# Minibinder variants against a Cellulomonas SUKH-3 domain containing protein

The target is a SUKH-3 domain containing protein from Cellulomonas.

Target sequence: MASSARALLRRAGWSPDREIDVAPVVDRLLGLGYPVFPSLEQFLKEFYGLVVRSEDGTKAITFDLESVQHQTDAEFCREYAAEIGRPLTPVGTHSHMVVMIDAHGGFWGSFDLDYGYKGDDIEQAVRSILIDPPRLFDRRLPD

Starting binder sequence: GPDIVRVTVLLDGVEQESVELPKTDHLYTEAMLFVLDVAQRIRAAIGPSDKEISVRLVNLNTGREQSFVLPPTPEEVREKRKEIKAIIAAL

Structure prediction before any mutation:
């Protein structure tokens, strides 16, 4: 039986009651030039610091800013955000793909000029990235 | 269909892993995600090292070949992206 996204999240240490102090993370994001909005804050409270692994353990999404700051920056994310029409902030990585959340709570993945939608919420995003991995990306920034 | 490109990662000239990818508008992204994943696994396995990781690409339909040295950090790869894209586009 294939694991659900919720099962993978719980295995990673998530619970519906999880709530961490996000002030340090929010301060880092602001200092790096990223926008902060309610969906981002709600997401970070529940999920920041978790490593969510695929059923077979070969793939993971890491929700921290350590590798994010080496993979993208605020100027680059503003380019994706302009094309999407919404504020957008990175929240983690899957291998070399940056995982980002928008101001409406939707999730996106990016690598260089390519990006694509990953879901309306975290469960859809986990499914898209770790369970039913699809096409890599369906959008591209202008060169 | 599109031409097929074989992408090979080498460590000090020794072939490590290869993948065959279609030559589409997404070739750069698909190739680099493969290359970076292989490079990360190599670096994890051997630790700090001055050994060179390089990439060879061969268009299997035309025989056209390109190569480049993979920069050691993600920041340097991003800085060199236009150069690497031009190399790949020449296939």
């Amino acid at each position: 039986m294939a694991s659900s996204a919720r099962a993978l999240l719980r295995r990673a240490g998530w619970s519906p009651d999880r709530e961490i102090d996000v002030a340090p993370v929010v301060d880092r994001l602001l200092g790096l030039g990223y926008p902060v909005f309610p969906s981002l804050e709600q997401f970070l409270k529940e999920f920041y610091g978790l490593v969510v692994r695929s059923e077979d353990g070969t793939k993971a999404i890491t929700f921290d800013l350590e590798s994010v700051q080496h993979q993208t920056d605020a100027e680059f994310c503003r380019e994706y955000a302009a094309e999407i029409g919404r504020p957008l902030t990175p929240v983690g990585t899957h291998s070399h793909m940056v995982v980002m959340i928008d101001a409406h709570g939707g999730f996106w993945g990016s690598f260089d000029l390519d990006y694509g939608y990953k879901g309306d919420d975290i469960e859809q995003a986990v499914r898209s990235i770790l369970i039913d991995p699809p096409r890599l990306f369906d959008r591209r920034l202008p060169d | 269909g599109p031409d097929i490109v074989r992408v090979t990662v080498l460590l000090d000239g020794v072939e490590q892993e290869s993948v065959e990818l279609p030559k589409t508008d997404h070739l750069y992204t698909e190739a680099m995600l493969f290359v970076l994943d292989v490079a990360q696994r190599i670096r994890a396995a051997i630790g700090p090292s001055d050994k060179e990781i390089s990439v060879r690409l061969v268009n299997l339909n035309t025989g056209r070949e390109q190569s480049f040295v993979l920069p050691p950090t993600p920041e340097e790869v991003r800085e060199k992206r236009k150069e690497i894209k031009a190399i790949i586009a020449a296939l």

All structures and binding effects here are computed predictions, and none has been measured experimentally.

## Helix 1 and the target's His96 and Phe111

Candidate 1 makes the swap L36S in the starting binder, the first baseline. Binder Leu36, on helix 1, rests against target His96 and Phe111. The prediction is that L36S weakens binding, so Leu36 stays. No reliable pose emerges, but serine is probably too small and polar to cover those rings.

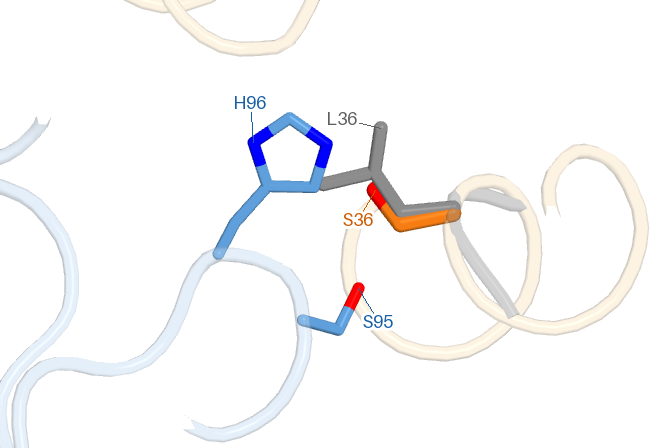
L36S near target Ser95 and His96, with the old binder overlaid on the new pose, the old side chain gray, the new one orange and target residues blue. In every panel, a dashed line is a polar contact in that particular model; the text follows the consensus of the predictions, so the two can differ.

Candidate 2 combines D25P, L33V and K85Q. Binder loop residue Asp25 grazes target Arg140, Leu33 lies against target His96, Phe111 and Leu136, and Lys85 forms a salt bridge with target Asp112. This form is predicted to perform worse than the baseline and is dropped. Its placement is uncertain, and no single swap can be blamed.

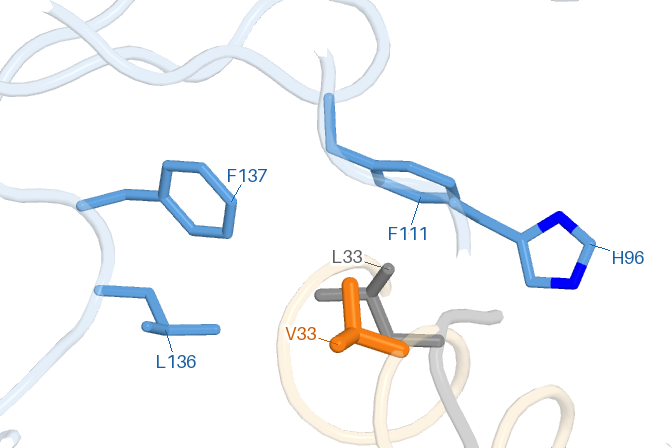
L33V with target His96, Phe111, Leu136 and Phe137.

## Helix 2 and the target's Asp112

Candidate 3 is K85R. On helix 2, binder Lys85 pairs with target Asp112 while sitting near the like charge of target Arg140. Relative to the baseline, K85R greatly raises predicted affinity and is carried forward. Arg85 bridges to target Asp112 and Asp143 and leans on Leu113, while binder Arg78 gains contact with target Gln71 and the His70 backbone. Arginine's longer reach and broader charged group likely suit this acidic patch.

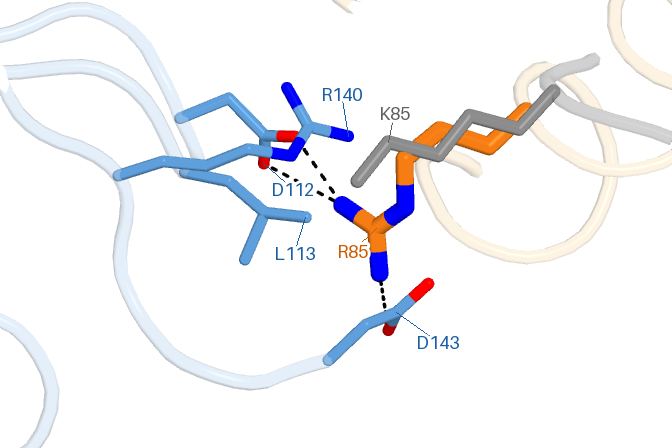
K85R with target Asp112, Leu113, Arg140 and Asp143.

Candidate 4, R85F, replaces that salt-bridging arginine with an aromatic ring. It leaves the binder's modelled hold looser than the baseline's, so Arg85 stays. Phe85 only brushes target Arg140, and the missing charge pairing is the likely cost.

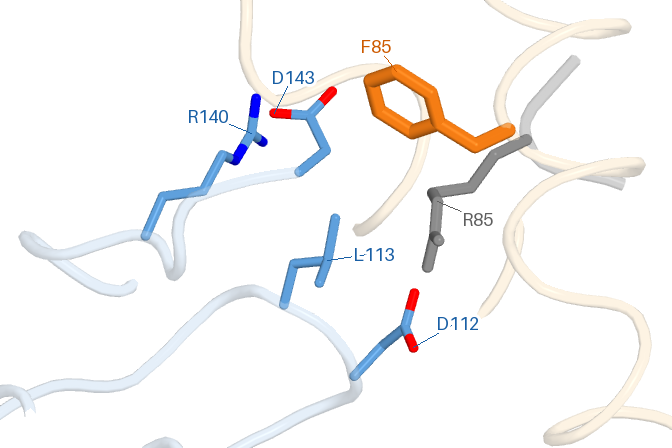
R85F with target Asp112, Leu113, Arg140 and Asp143.

## Helix 1 across the target's Leu136, Phe111 and His96

Candidate 5 is E30W, where binder Glu30 touches target Leu136. This variant's computed binding is weaker than the baseline's, and it is set aside. Trp30 touches the same leucine, so the contacts do not explain the loss.

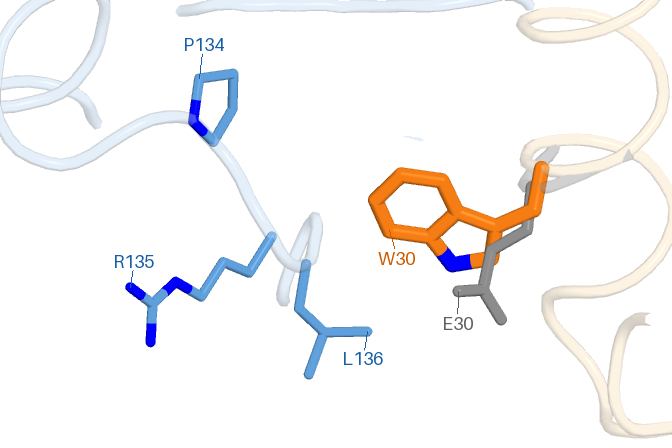
E30W with target Pro134, Arg135 and Leu136.

Candidate 6, M32W, changes a binder methionine that sits against target Phe111. The swap is predicted to make a far poorer binder than the baseline, so Met32 stays. Trp32 still meets Phe111, and binder Arg85 now lies near target Arg140. A rigid, bulky ring may fit less well than flexible methionine.

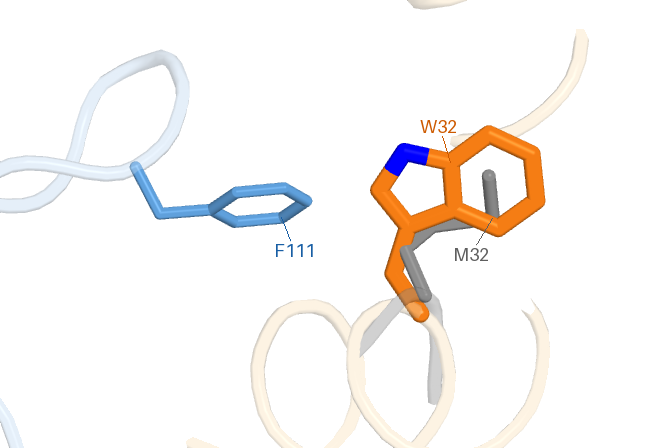
M32W with target Phe111.

Candidate 7 combines T29S, Q40D and R81D. Binder Thr29 contacts target Phe111 and Phe137 and hydrogen-bonds to Asp114. Binder Gln40 hydrogen-bonds to target His96, and binder Arg81 pairs with target Asp112. The prediction is that the trio strengthens binding, and all three enter the baseline.

The pose shifts. Ser29 keeps threonine's contacts and adds a hydrogen bond to the target Phe111 backbone, Asp40 bonds to target His96, and Asp81 has no lasting partner. Binder His26 now meets target Asp114, Phe137 and Asp138, while binder Tyr28 and Arg78 lose contacts. The reseating may outweigh the lost salt bridge, but the credit cannot be divided among the swaps.

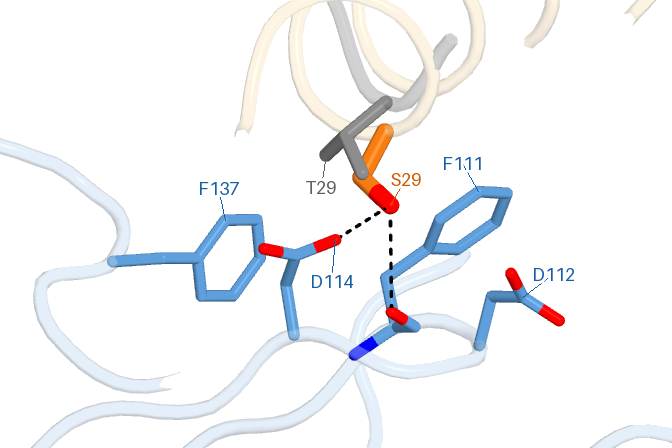
T29S with target Phe111, Asp112, Asp114 and Phe137.

Candidate 8 applies L36S to this baseline, where binder Leu36 still covers target His96 and Phe111. The serine form is predicted to perform far worse and is dropped. Ser36 reaches His96 but not Phe111, which suggests that nonpolar contact with the phenyl ring matters.

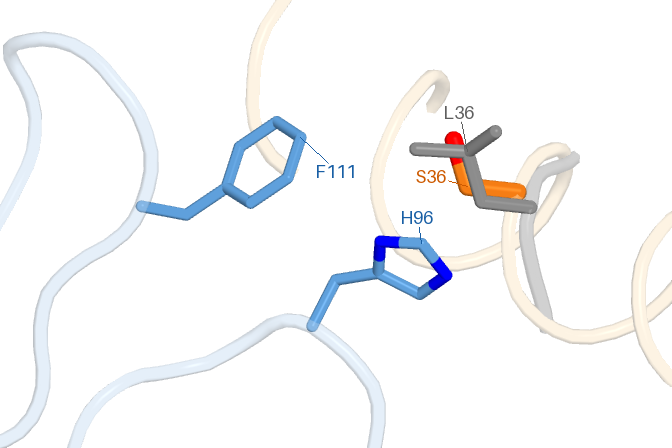
L36S with target His96 and Phe111.

Candidate 9 combines Y28G, L33I and D37T. Binder Tyr28 skims target Phe111 and Asp112, Leu33 nestles among target His96, Met97, Phe111 and Phe137, and Asp37 hydrogen-bonds to target Ser95. The set lowers predicted affinity from baseline and is not kept. Gly28 makes no stable contact, Ile33 adds target Leu136, and Thr37 keeps the hydrogen bond with less packing. The contacts offer little explanation, though glycine and the beta-branched residues may destabilize the helix.

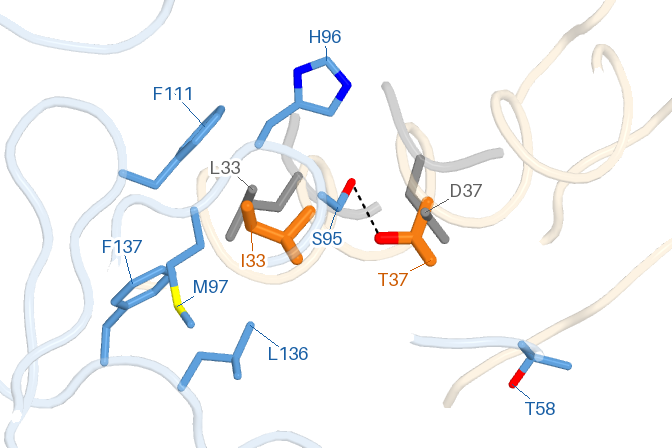
L33I and D37T with target Thr58, Ser95, His96, Met97, Phe111, Leu136 and Phe137.

Candidate 10 is D40Y, at the binder aspartate hydrogen-bonded to target His96. It leaves the modelled hold much looser than the baseline's, so Asp40 stays. Tyr40 finds no consistent partner, suggesting that a compact hydrogen-bonding group suits this histidine better than a large ring does.

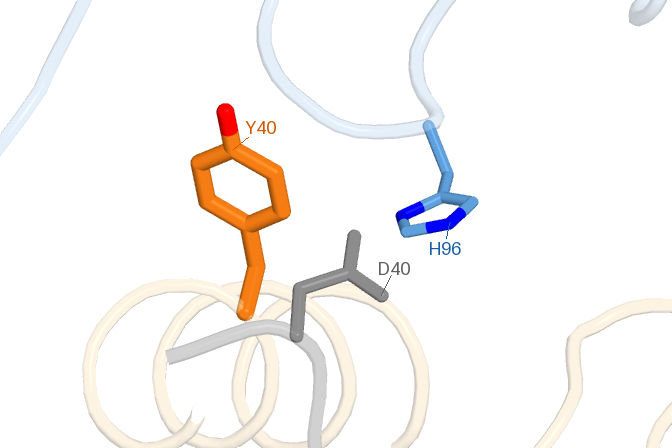
D40Y with target His96.

Candidate 11 is Y28L, where binder Tyr28 makes only glancing contact with target Phe111 and Asp112. This variant's computed binding is on par with the baseline's, and Tyr28 is retained. Leu28 does not settle against the target, so the position probably contributes little directly in this pose.

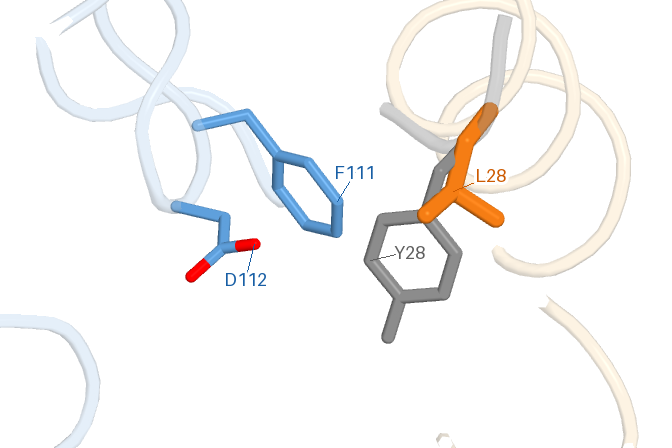
Y28L with target Phe111 and Asp112.

## Binder position 33 and its surroundings

Candidate 12 combines H26E, M32F and L33W. Binder His26 hydrogen-bonds to target Asp114 and lies along Phe137, Asp138 and Arg139. Binder Met32 and Leu33 share target Phe111, with Leu33 also touching target His96, Met97 and Phe137. The swaps are predicted to make a far poorer binder than the baseline and are discarded. No dependable pose results. Charge repulsion at Glu26 and crowding by the larger rings are both plausible, but neither is isolated.

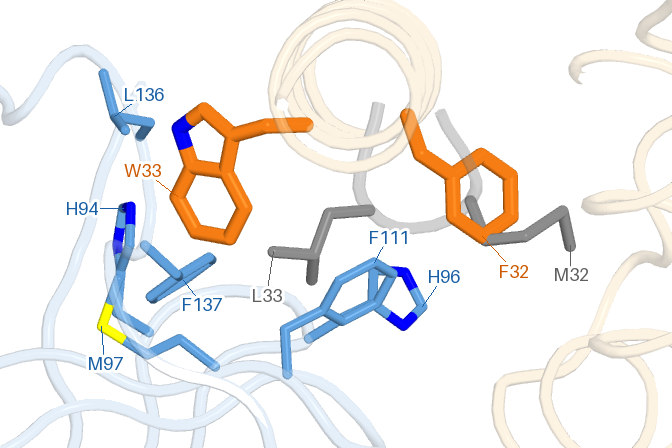
L33W and M32F with target His94, His96, Met97, Phe111, Leu136 and Phe137.

Candidate 13, L33H, changes only that leucine among target His96, Met97, Phe111 and Phe137. The prediction is that L33H strengthens binding, and it joins the baseline. His33 trades target Phe137 for Leu136, keeps the other contacts and hydrogen-bonds to the target His94 backbone. Binder His26 and Glu30 also gain bonds to the backbone of target Asp138 and Leu136, respectively. Histidine likely fills the site while satisfying a polar group that leucine cannot.

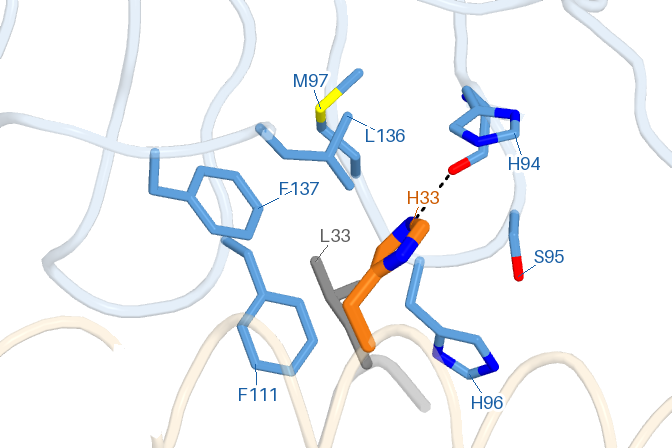
L33H with target His94, Ser95, His96, Met97, Phe111, Leu136 and Phe137.

Candidate 14 combines H33L, R41E and R85S. Binder His33 bonds to the target His94 backbone, Arg41 grazes target Thr58, and Arg85 pairs with target Asp112. Together the swaps sharply lower predicted affinity, and the baseline stands. Leu33 packs without the hydrogen bond, Glu41 and Ser85 hold no stable contacts, and binder His26 and Glu30 lose their bonds to the target backbone. The earlier single swaps suggest that positions 33 and 85 both contribute.

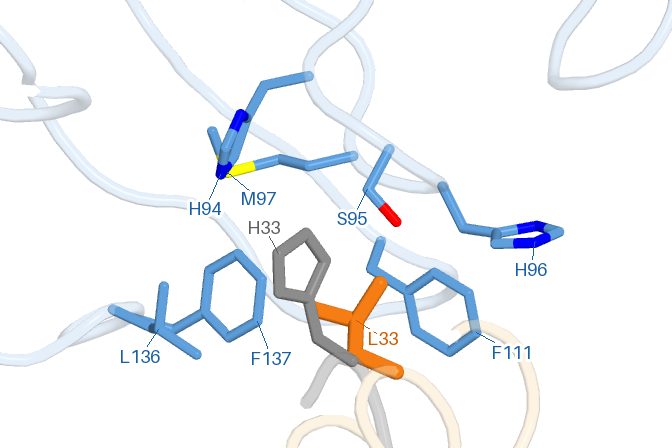
H33L with target His94, Ser95, His96, Met97, Phe111, Leu136 and Phe137.

## The target loops around Leu136 and His96

Candidate 15 applies E30W to the current baseline. Binder Glu30 now lies along target Arg135, Leu136 and Phe137, hydrogen-bonding to the backbone of the latter two. The tryptophan form is predicted to perform far worse and is dropped. Trp30 keeps the Phe137 bond but loses the Leu136 bond and the Arg135 contact, and binder Pro22 also leaves Arg135. The penalty may be larger than before because glutamate does more in this pose.

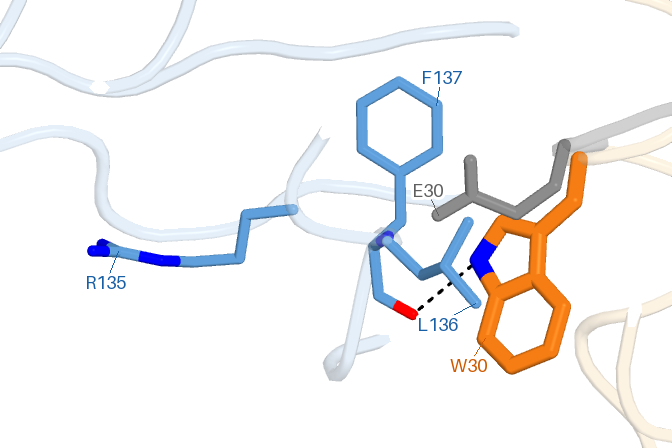
E30W with target Arg135, Leu136 and Phe137.

Candidate 16 is H33T, where binder His33 bonds to target His94 and touches His96, Met97, Phe111 and Leu136. It leaves the modelled hold looser than the baseline's, so His33 stays. Thr33 touches only Leu136. Although polar, it seems too short to fill the site or reach the backbone.

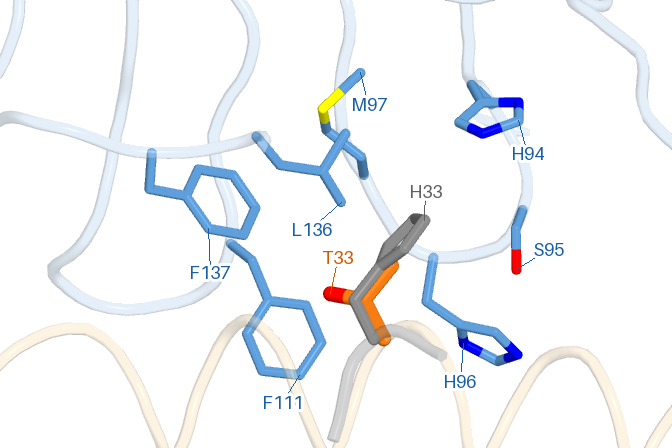
H33T with target His94, Ser95, His96, Met97, Phe111, Leu136 and Phe137.

Candidate 17, E30H, replaces the binder glutamate bonded to the backbone of target Leu136 and Phe137. This variant's computed binding is much weaker than the baseline's, and Glu30 stays. Like tryptophan, His30 keeps the Phe137 bond but gives up the Leu136 bond and the target Arg135 contact. A carboxylate probably spans this backbone in a way that neither ring can.

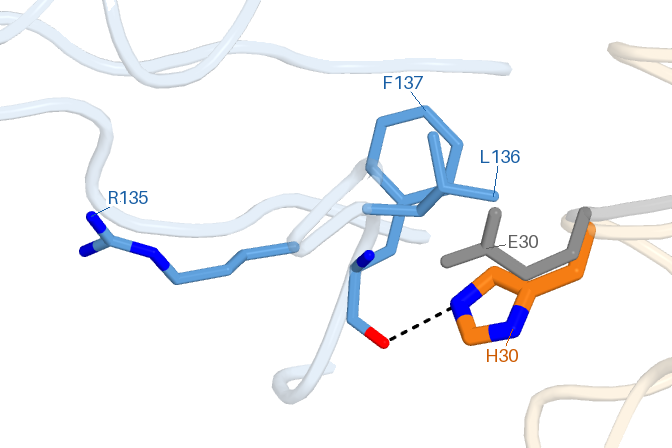
E30H with target Arg135, Leu136 and Phe137.

Candidate 18 combines E20D, P22A and D40K. On binder strand 2, Glu20 has no regular target partner and Pro22 rests on target Arg135. Binder Asp40 bonds to target His96. The swaps are predicted to make a far poorer binder than the baseline and are not kept. Neither Asp20 nor Ala22 engages the target, and Lys40 only brushes His96. The lost hydrogen bond echoes D40Y, though losing the proline contact may also count.

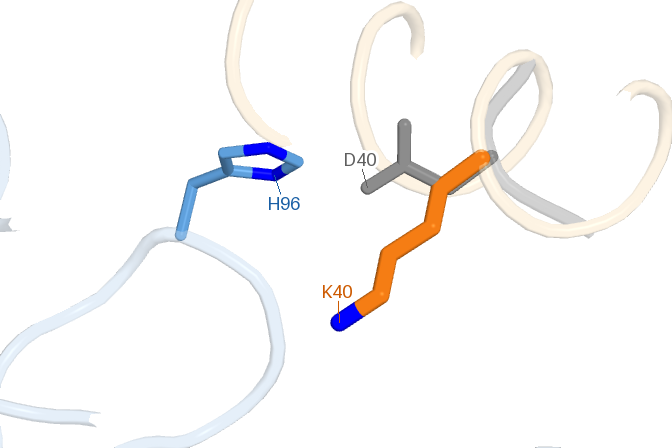
D40K with target His96.

## The whole interface

The best design overall is candidate 13, which carries T29S, L33H, Q40D, R81D and K85R. It is predicted to bind far better than the start, with a confidently modelled interface.

Its sequence: GPDIVRVTVLLDGVEQESVELPKTDHLYSEAMHFVLDVADRIRAAIGPSDKEISVRLVNLNTGREQSFVLPPTPEEVREKDKEIRAIIAAL

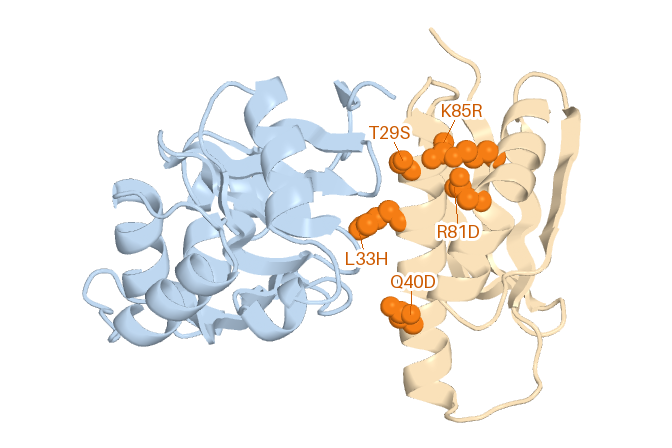
The whole final complex, with the target pale blue, the binder pale orange and side chains that differ from the start as orange spheres.

The predictions favor a binder whose helix 1 carries most of the interface, with medium-sized nonpolar side chains, Met32 and Leu36, against target Phe111. At neighboring position 33 they prefer histidine, which combines packing with a bond to the target His94 backbone.

Around this core they favor hydrogen-bonding side chains: Glu30 for the backbone of target Leu136 and Phe137, and Asp40 for target His96. Binder His26 and Ser29 bond to target Asp114, Asp37 bonds to target Ser95, and Pro22 rests on target Arg135, though none of these four is tested alone. On helix 2, arginine is the preferred residue at position 85, opposite target Asp112.

The predictions argue against tryptophan at binder position 32, the rings tried at 30 and 40, short polar residues at 33 and 36, and removing the positive charge at 85.